Engineer: The target is an HAD family hydrolase from Alphaproteobacteria.

Target sequence: MFTMFFDLDGTLIDPKVGITSSIQYALTEVGAEVPTADELEWCIGPPLHESFHLLLGEGGNVGHAMELYREKYTADGMYDAEPYDGIGEMFDALHRVDVTIHMATSKPHVFAQEIIEHFGIHAHIERLFGSELDGSMSDKTQLLQYALDETGADPARCVMVGDRRHDVFGAKNNDIPVIGALWGYGEEGELHMAEADMLAGHPEEIPEIAFELMGVSE

Starting minibinder: HLSPEGREERRRRLREGRKRVVVVMAEANAVMRAADATDSPALQLYALAGLLEIWRNLKIFYVNSDEAALEESERLFREWREAVLGGVALA

This is the structural model for those sequences.
């Protein structure tokens, strides 16, 4: 059995519009300076409370900004996203070889489930592994360990795909080969410095690279 | 938008280049670790700056299947490795 784990944000969907607009809403409501969406790209990936701590500075009410962000995000921000080009072709190629596909995201699973249903991605995903609303299971090492235990998948026959260093670290800590997605929000060199096993420039490259890593060969 | 022939040529270039990229990535990380092990912040900063330039060219190869960018990254890597390891030996 060959198995793949995919991150959601920055790997299957581009969440920029929804995440940055929800941050901008929260900053506006608390009377802070409001950067452009491009200036907020660094916030895509890191824990949101750390991002607000940096955005508000000393004395800022991070808890209140987080509440405002969540109100906007759950109301409509989570749907202001787009699947990356080539994801459909990628899934078609993986299904032709009977690869089992799971999701492993630090996003709360209730939000991740709504997002993948909204974009029709759920039809490709056997299991969704995400965090709880209280933040538990948001660590990729812990999340992937849990996913392996639940599925019985052999790490040597698995591949993780993600766009940030925590995807690489989580996979390597579980002995899972990892492909770094260069089309996401990783900074220059981030995936290389984290020592991703392979890098991909486009989703359509994933099946060939994954088969090579999993030992699916002639 | 690429034709079927254009997409196949892109895949071929990426497949053939991936082995070369793996060598560059692994060796560059080893050289950077050697620089990091020194007590020389100047060498560490010099090594990091060159490493970022190598990665910039590797990304161009991945995005555009640009053979010239891959060749440039390999050239930069060889020059950078020599300079950095020379500095390690003096540190």
């Amino acid at each position: 059995m060959f198995t793949m784990f995919f991150d959601l944000d920055g790997t299957l969907i581009d969440p920029k519009v929804g995440i940055t607009s929800s941050i901008q809403y929260a900053l506006t409501e608390v009377g802070a300076e409001v950067p452009t969406a491009d200036e907020l790209e660094w916030c895509i990936g890191p824990p949101l409370h750390e991002s607000f701590h940096l955005l508000l500075g000393e004395g800022g009410n991070v808890g209140h900004a987080m509440e405002l962000y969540r109100e906007k995000y759950t109301a409509d921000g989570m749907y202001d996203a787009e699947p990356y080009d080539g994801i459909g072709e990628m899934f078609d190629a993986l299904h032709r070889v009977d690869v089992t596909i799971h999701m492993a995201t630090s996003k709360p699973h209730v939000f991740a489930q709504e997002i993948i249903e909204h974009f029709g991605i759920h039809a490709h995903i056997e299991r969704l592994f995400g965090s709880e609303l209280d933040g538990s299971m948001s660590d990729k090492t812990q999340l992937l360990q849990y996913a392996l235990d639940e599925t019985g998948a052999d790490p040597a026959r698995c591949v993780m795909v993600g766009d940030r260093r925590h995807d690489v670290f989580g996979a390597k800590n579980n002995d899972i080969p990892v492909i770094g997605a260069l089309w996401g929000y990783g900074e220059e060199g981030e995936l290389h410095m984290a020592e991703a096993d392979m890098l991909a420039g486009h989703p359509e490259e994933i099946p060939e690279i994954a088969f090579e890593l999993m030992g699916v060969s002639e | 938008h690429l034709s079927p022939e254009g997409r196949e040529e892109r895949r071929r270039r990426l497949r053939e280049g991936r082995k070369r990229v793996v060598v560059v990535m692994a060796e560059a990380n080893a050289v950077m670790r050697a620089a990091d092990a020194t007590d020389s912040p100047a060498l560490q900063l010099y090594a990091l700056a060159g490493l970022l330039e190598i990665w910039r060219n590797l990304k161009i190869f991945y995005v555009n299947s640009d053979e010239a960018a891959l060749e440039e990254s390999e050239r930069l890597f060889r020059e950078w490795r020599e300079a950095v390891l020379g500095g390690v030996a003096l540190a």

Analyst: All structures and binding effects here are computed predictions, not measurements.

Engineer: The first swap is N29Y, in the binder's first helix. N29 rests against target H192 and hydrogen-bonds to it. What does tyrosine do?

Analyst: It is predicted to weaken binding. The design has no reliable pose, so its contacts are unknown. The large ring may not fit where a small amide makes a close polar contact. The start remains the best design so far.

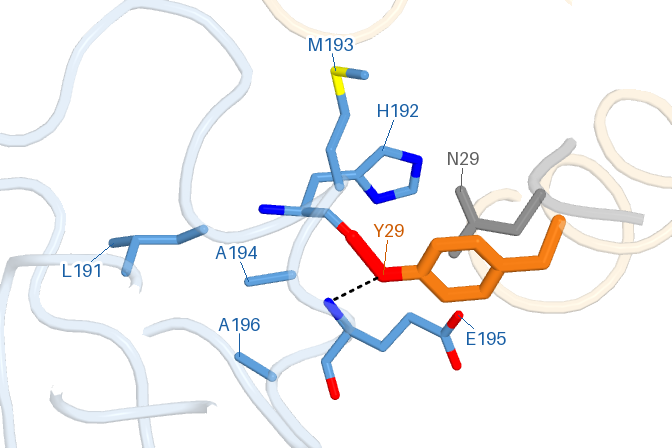
N29Y is shown near target H192 and E195, with the old side chain gray, the new one orange and target residues blue. Throughout, dashed lines are the polar contacts of just the one model drawn; a bond that most other predictions lack is treated as absent in the text.

Engineer: What about L14Y with M25W, on the same helix? L14 lies against target E205, and M25 against target H192 and L199.

Analyst: Predicted binding is reduced, and neither ring can be placed with confidence. Extra bulk could crowd the interface, but either swap might be responsible. Both are dropped.

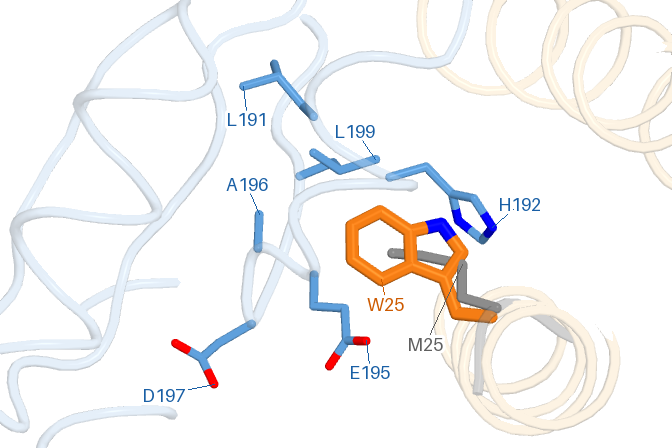
M25W is shown with target H192, E195 and L199.

Engineer: In the binder's second helix, W55 contacts target G189 and H192, with a hydrogen bond to the histidine. How does W55F fare?

Analyst: This design is predicted to bind better and becomes the best design so far. F55 gives up the hydrogen bond but still touches both residues, and adds target M193. Binder V22 now meets target M198, and binder L58 meets target H192. The smaller ring probably lets both helices settle more closely.

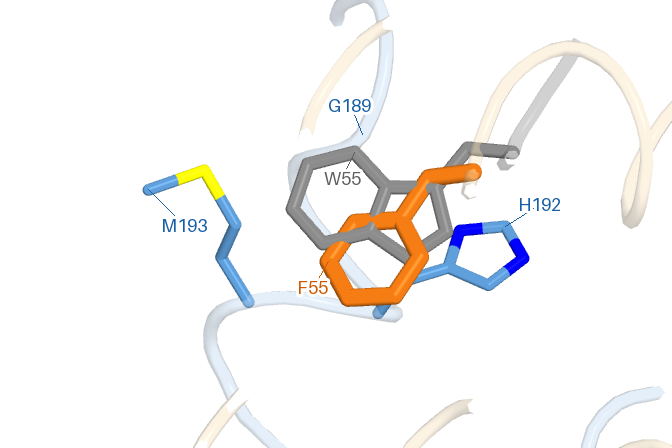
W55F is shown beside target G189, H192 and M193.

Engineer: With F55 in place, what does L58Q do to that second-helix leucine resting on target H192?

Analyst: Predicted binding is greatly reduced, so L58 stays. No dependable pose emerges. Losing a nonpolar contact is a possible cost in this particular sequence, but there are no new contacts to check that against.

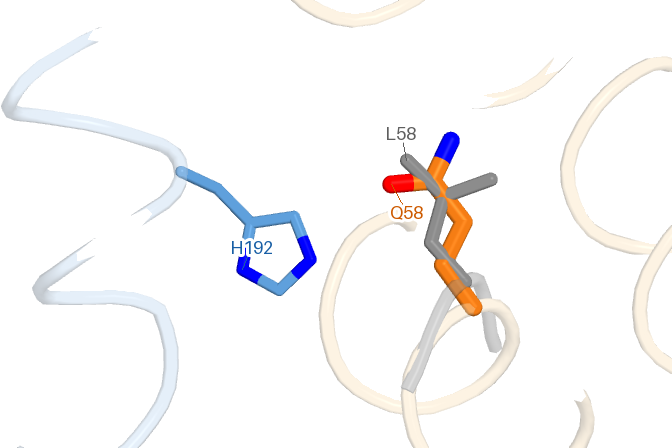
L58Q is shown near target H192, with the variant laid onto the earlier design's pose.

Engineer: And F55E? The binder's phenylalanine covers target G189, H192 and M193.

Analyst: That design is predicted to bind far worse, and its placement is uncertain. Glutamate removes the ring and would bring a negative charge near target E188 and E190, so lost packing and repulsion are both plausible.

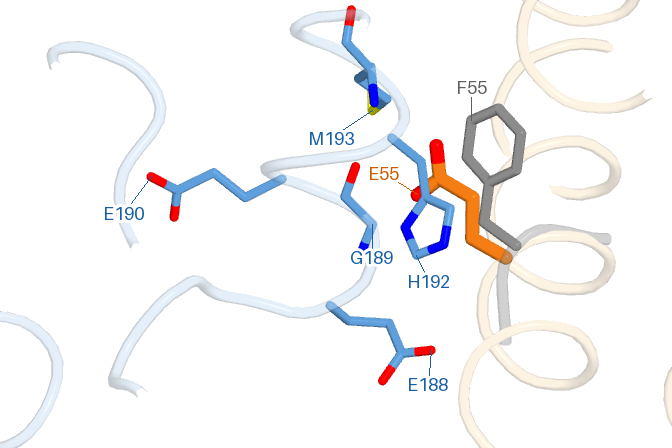
F55E is overlaid on the earlier design's pose, near target E188, G189, E190, H192 and M193.

Engineer: What if F55A replaces that same ring on target G189, H192 and M193 with just a methyl group?

Analyst: It is predicted to weaken binding. Of those partners, A55 reaches only H192, and binder L58 loses its own contact with that histidine. Alanine seems too small to cover the patch, so F55 stays.

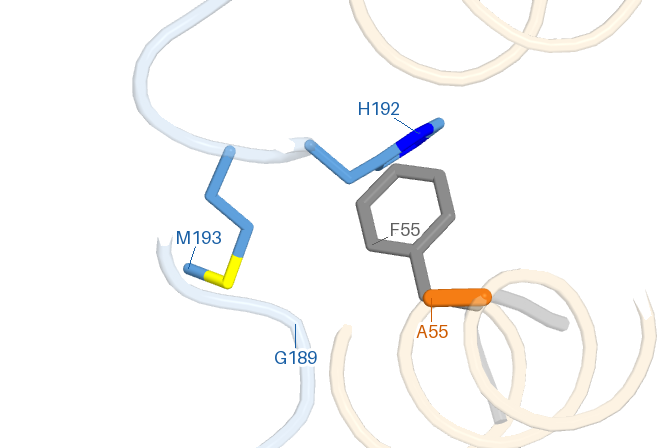
F55A is shown with target G189, H192 and M193.

Engineer: Back on the first helix, R15 leans on target E208 and forms a salt bridge with it. What happens with R15N?

Analyst: Predicted binding is sharply reduced, and R15 is retained. There is no trustworthy pose to inspect, but a short, neutral asparagine cannot form that salt bridge, which likely matters on such an acidic target helix.

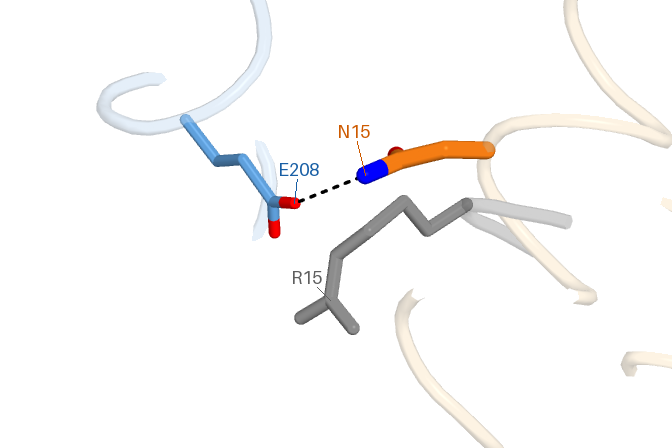
R15N is shown next to target E208.

Engineer: A26, also on the first helix, has no consistent contact with the target. What about A26K?

Analyst: Lysine is predicted to strengthen binding, so the best design so far now carries W55F and A26K. K26 only grazes target E195, while binder M25 gains a contact with that glutamate. Binder R10 loses a salt bridge to target E205, and binder V22 leaves target M198. A positive charge near an acidic loop may help, though the contacts alone don't clearly explain the gain.

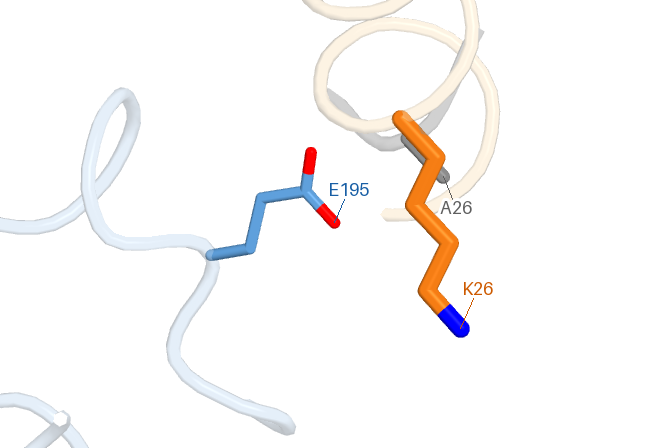
A26K is shown near target E195.

Engineer: In that design, first-helix R18 lies across target M198 and I209 and pairs with target E208. How does R18K compare?

Analyst: It is predicted to bind much worse, so R18 stays. K18 still touches target M198, but loses I209 and moves its salt bridge to target E212. Binder R10 regains its bridge to target E205, while binder R56 loses one to target E188. Charge alone appears insufficient: arginine's longer reach and broad, flat tip probably let it pack and pair at once.

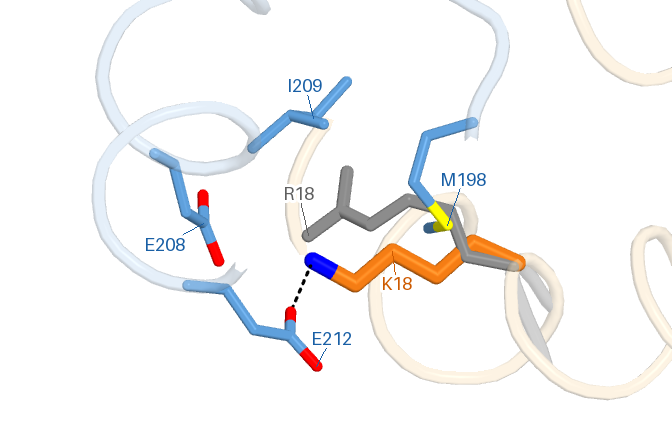
R18K is shown among target M198, E208, I209 and E212.

Engineer: Y62, on the second helix, touches target L182, L199 and A200, and hydrogen-bonds to the L199 backbone. What does Y62W give?

Analyst: A large reduction in predicted binding, with no well-defined pose. Tryptophan is bulkier and lacks the hydroxyl, so it may fit this mostly nonpolar patch poorly. Y62 is kept.

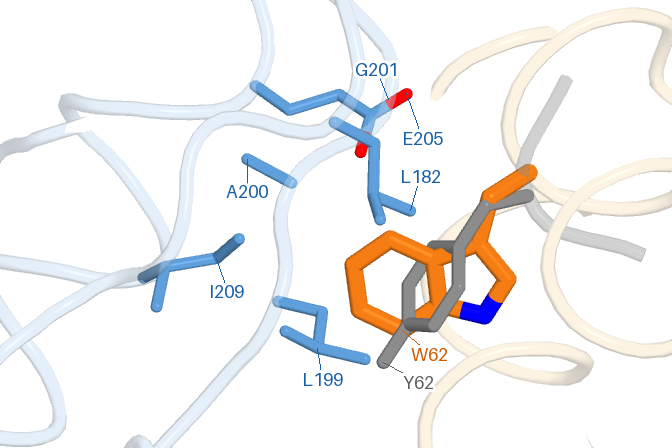
Y62W is shown with target L182, L199, A200 and G201.

Engineer: Binder M25 now sits against target H192 and E195. What is the effect of M25S?

Analyst: The design is predicted to bind worse and is set aside. S25 hydrogen-bonds to target H192, but methionine's packing is gone, as is the bridge from binder R56 to target E188. The new bond apparently doesn't repay those losses.

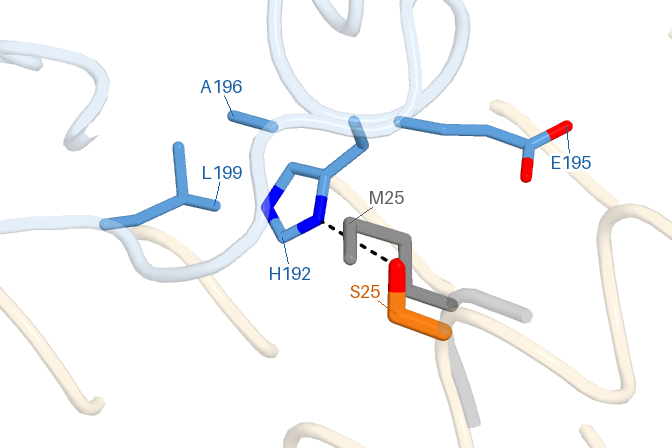
M25S is shown near target H192, E195, A196 and L199.

Engineer: Binder L58 still rests on target H192. How about L58V?

Analyst: Valine is predicted to weaken binding and isn't carried forward. V58 merely brushes target L199. On the binder, M25 trades target E195 for L199, N29 loses its hydrogen bond to the target H192 backbone, and F55 loses target M193. Binder R18 and V22 gain contacts with target E205 and M198, respectively. The shorter side chain probably cannot reach the histidine, allowing the interface to shift.

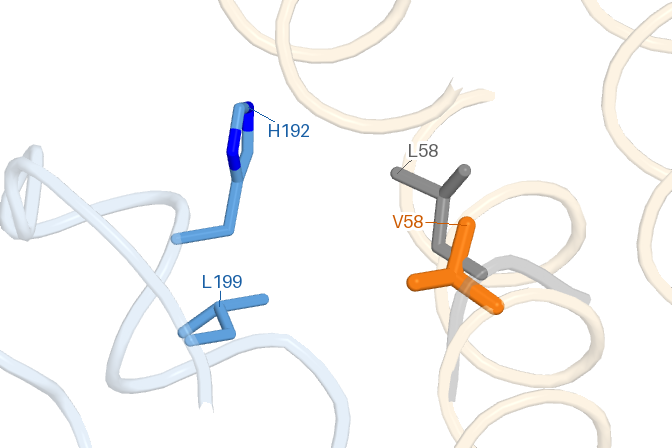
L58V is shown with target H192 and L199.

Engineer: Take N29V and F55N together. Binder N29 bonds to the backbone of target H192 and touches target E195, while F55 covers target G189, H192 and M193.

Analyst: Predicted binding is much reduced, and the bound arrangement is unresolved. Valine's side chain cannot hydrogen-bond, and asparagine offers little nonpolar surface. Either loss could matter, and this pair cannot separate them. Neither swap is kept.

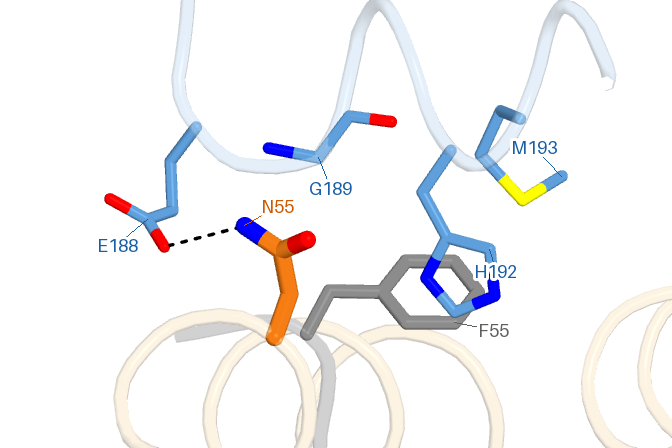
F55N is shown beside target E188, G189, H192 and M193.

Engineer: What does L58Q do in the best design so far, which has F55 and K26, and whose L58 contacts target H192?

Analyst: Here it is predicted to bind better, and Q58 is carried forward. Glutamine both lies against target H192 and hydrogen-bonds to it, and binder V22 returns to target M198. It plausibly supplies the reach that valine lacks, plus a polar tip. Yet the same swap is predicted to bind far worse without A26K. The contacts don't explain that reversal, so the benefit can't be assumed in other sequences.

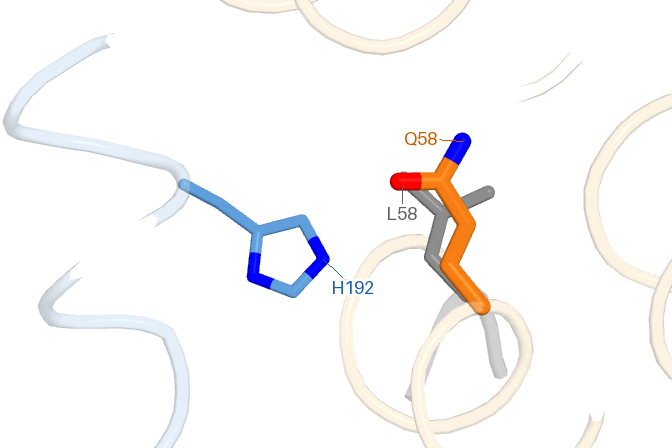
L58Q is shown beside target H192.

Engineer: With Q58 included, what about M25L? The binder's methionine still touches target H192 and E195.

Analyst: That is predicted to weaken binding greatly, so M25 stays. L25 keeps target H192 but loses E195, although binder V63 gains a backbone hydrogen bond with target H202. Together with serine, this suggests that methionine's long, flexible, unbranched shape suits the site. The contacts don't account for the size of the drop.

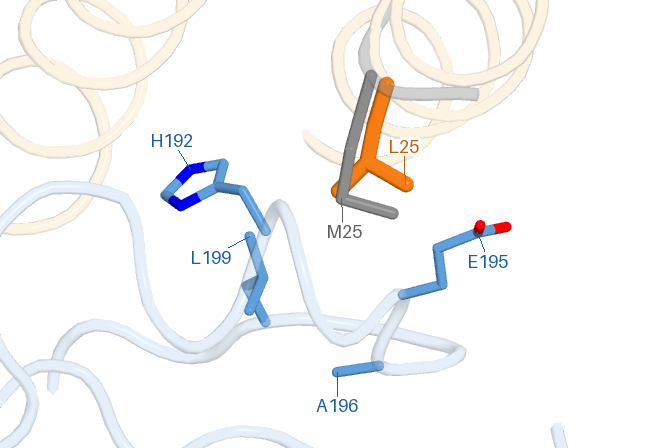
M25L is shown with target H192, E195, A196 and L199.

Engineer: How do V21A and S65H do together? V21, on the first helix, just skims target L199, and S65, in a binder loop, has no regular target partner.

Analyst: Predicted binding is improved, and both swaps join the best design so far. A21 makes no lasting contact, while H65 hydrogen-bonds to target E205. Binder L52 meets target E188, and binder V63 gains the backbone hydrogen bond with target H202. Binder Y62 loses its bond to the target L199 backbone and its contacts with target A200 and G201. Histidine's reach may help, or alanine may make room, but neither can take the credit alone.

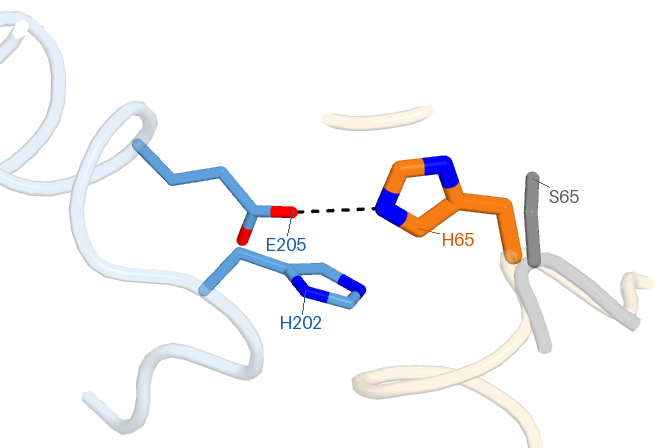
S65H is shown near target H202 and E205.

Engineer: And F55Y with K59R, on the second helix? F55 lies over target G189, H192 and M193, while K59 hardly reaches target L182.

Analyst: Predicted binding is essentially unchanged, so the pair isn't adopted. Y55 keeps target G189 and H192 but loses M193, which binder L48 now touches. R59 hydrogen-bonds to the target L182 backbone, and binder K26 settles against target E195. Gains and losses may cancel, or both swaps may be nearly neutral.

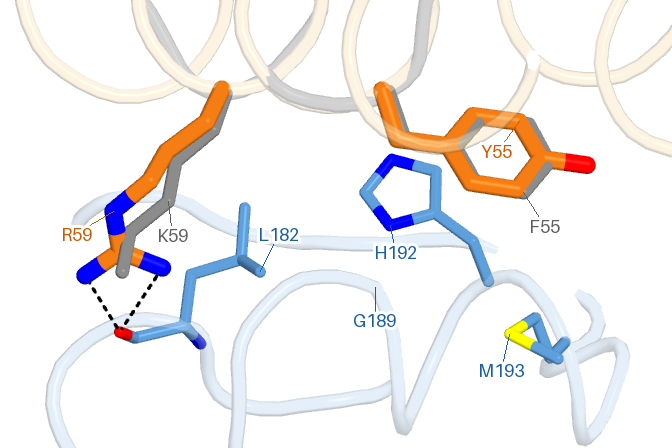
F55Y and K59R are shown with target L182, G189, H192 and M193.

Engineer: Which design is best overall?

Analyst: The one carrying V21A, A26K, W55F, L58Q and S65H. It is predicted to bind far better than the start, and its interface is modelled with confidence.

Final sequence: HLSPEGREERRRRLREGRKRAVVVMKEANAVMRAADATDSPALQLYALAGLLEIFRNQKIFYVNHDEAALEESERLFREWREAVLGGVALA

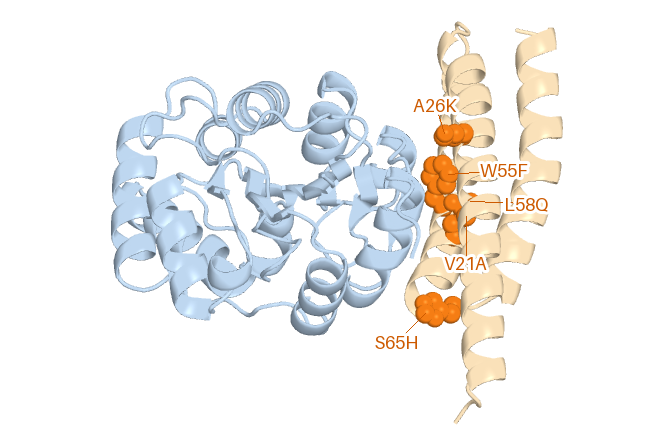
The whole final complex is shown with the target pale blue, the binder pale orange and the side chains that differ from the start as orange spheres.

Engineer: So what does this target want from a binder?

Analyst: The predictions favor close packing around target H192, flanked by positive charges. On the binder, that means a flexible methionine at 25, a small hydrogen-bonding amide at 29 and phenylalanine at 55, with tyrosine tolerated there alongside R59. Glutamine at 58 adds a bond to the histidine, but is favored only in the design that has K26.

Binder arginines at 15 and 18 pair with target E208, and R18 also covers target M198 and I209. Binder R33 and R56 pair with target E195 and E188, though no swap tests them. Tyrosine at binder position 62 suits target L182 and L199, and binder A21 and H65 are favored as a pair.

The predictions argue against shortening the binder's R15 or R18, even with the charge kept at 18. They also disfavor serine or leucine at 25, tyrosine at 29, valine at 58, tryptophan at 55 or 62, and a tiny or acidic side chain at 55.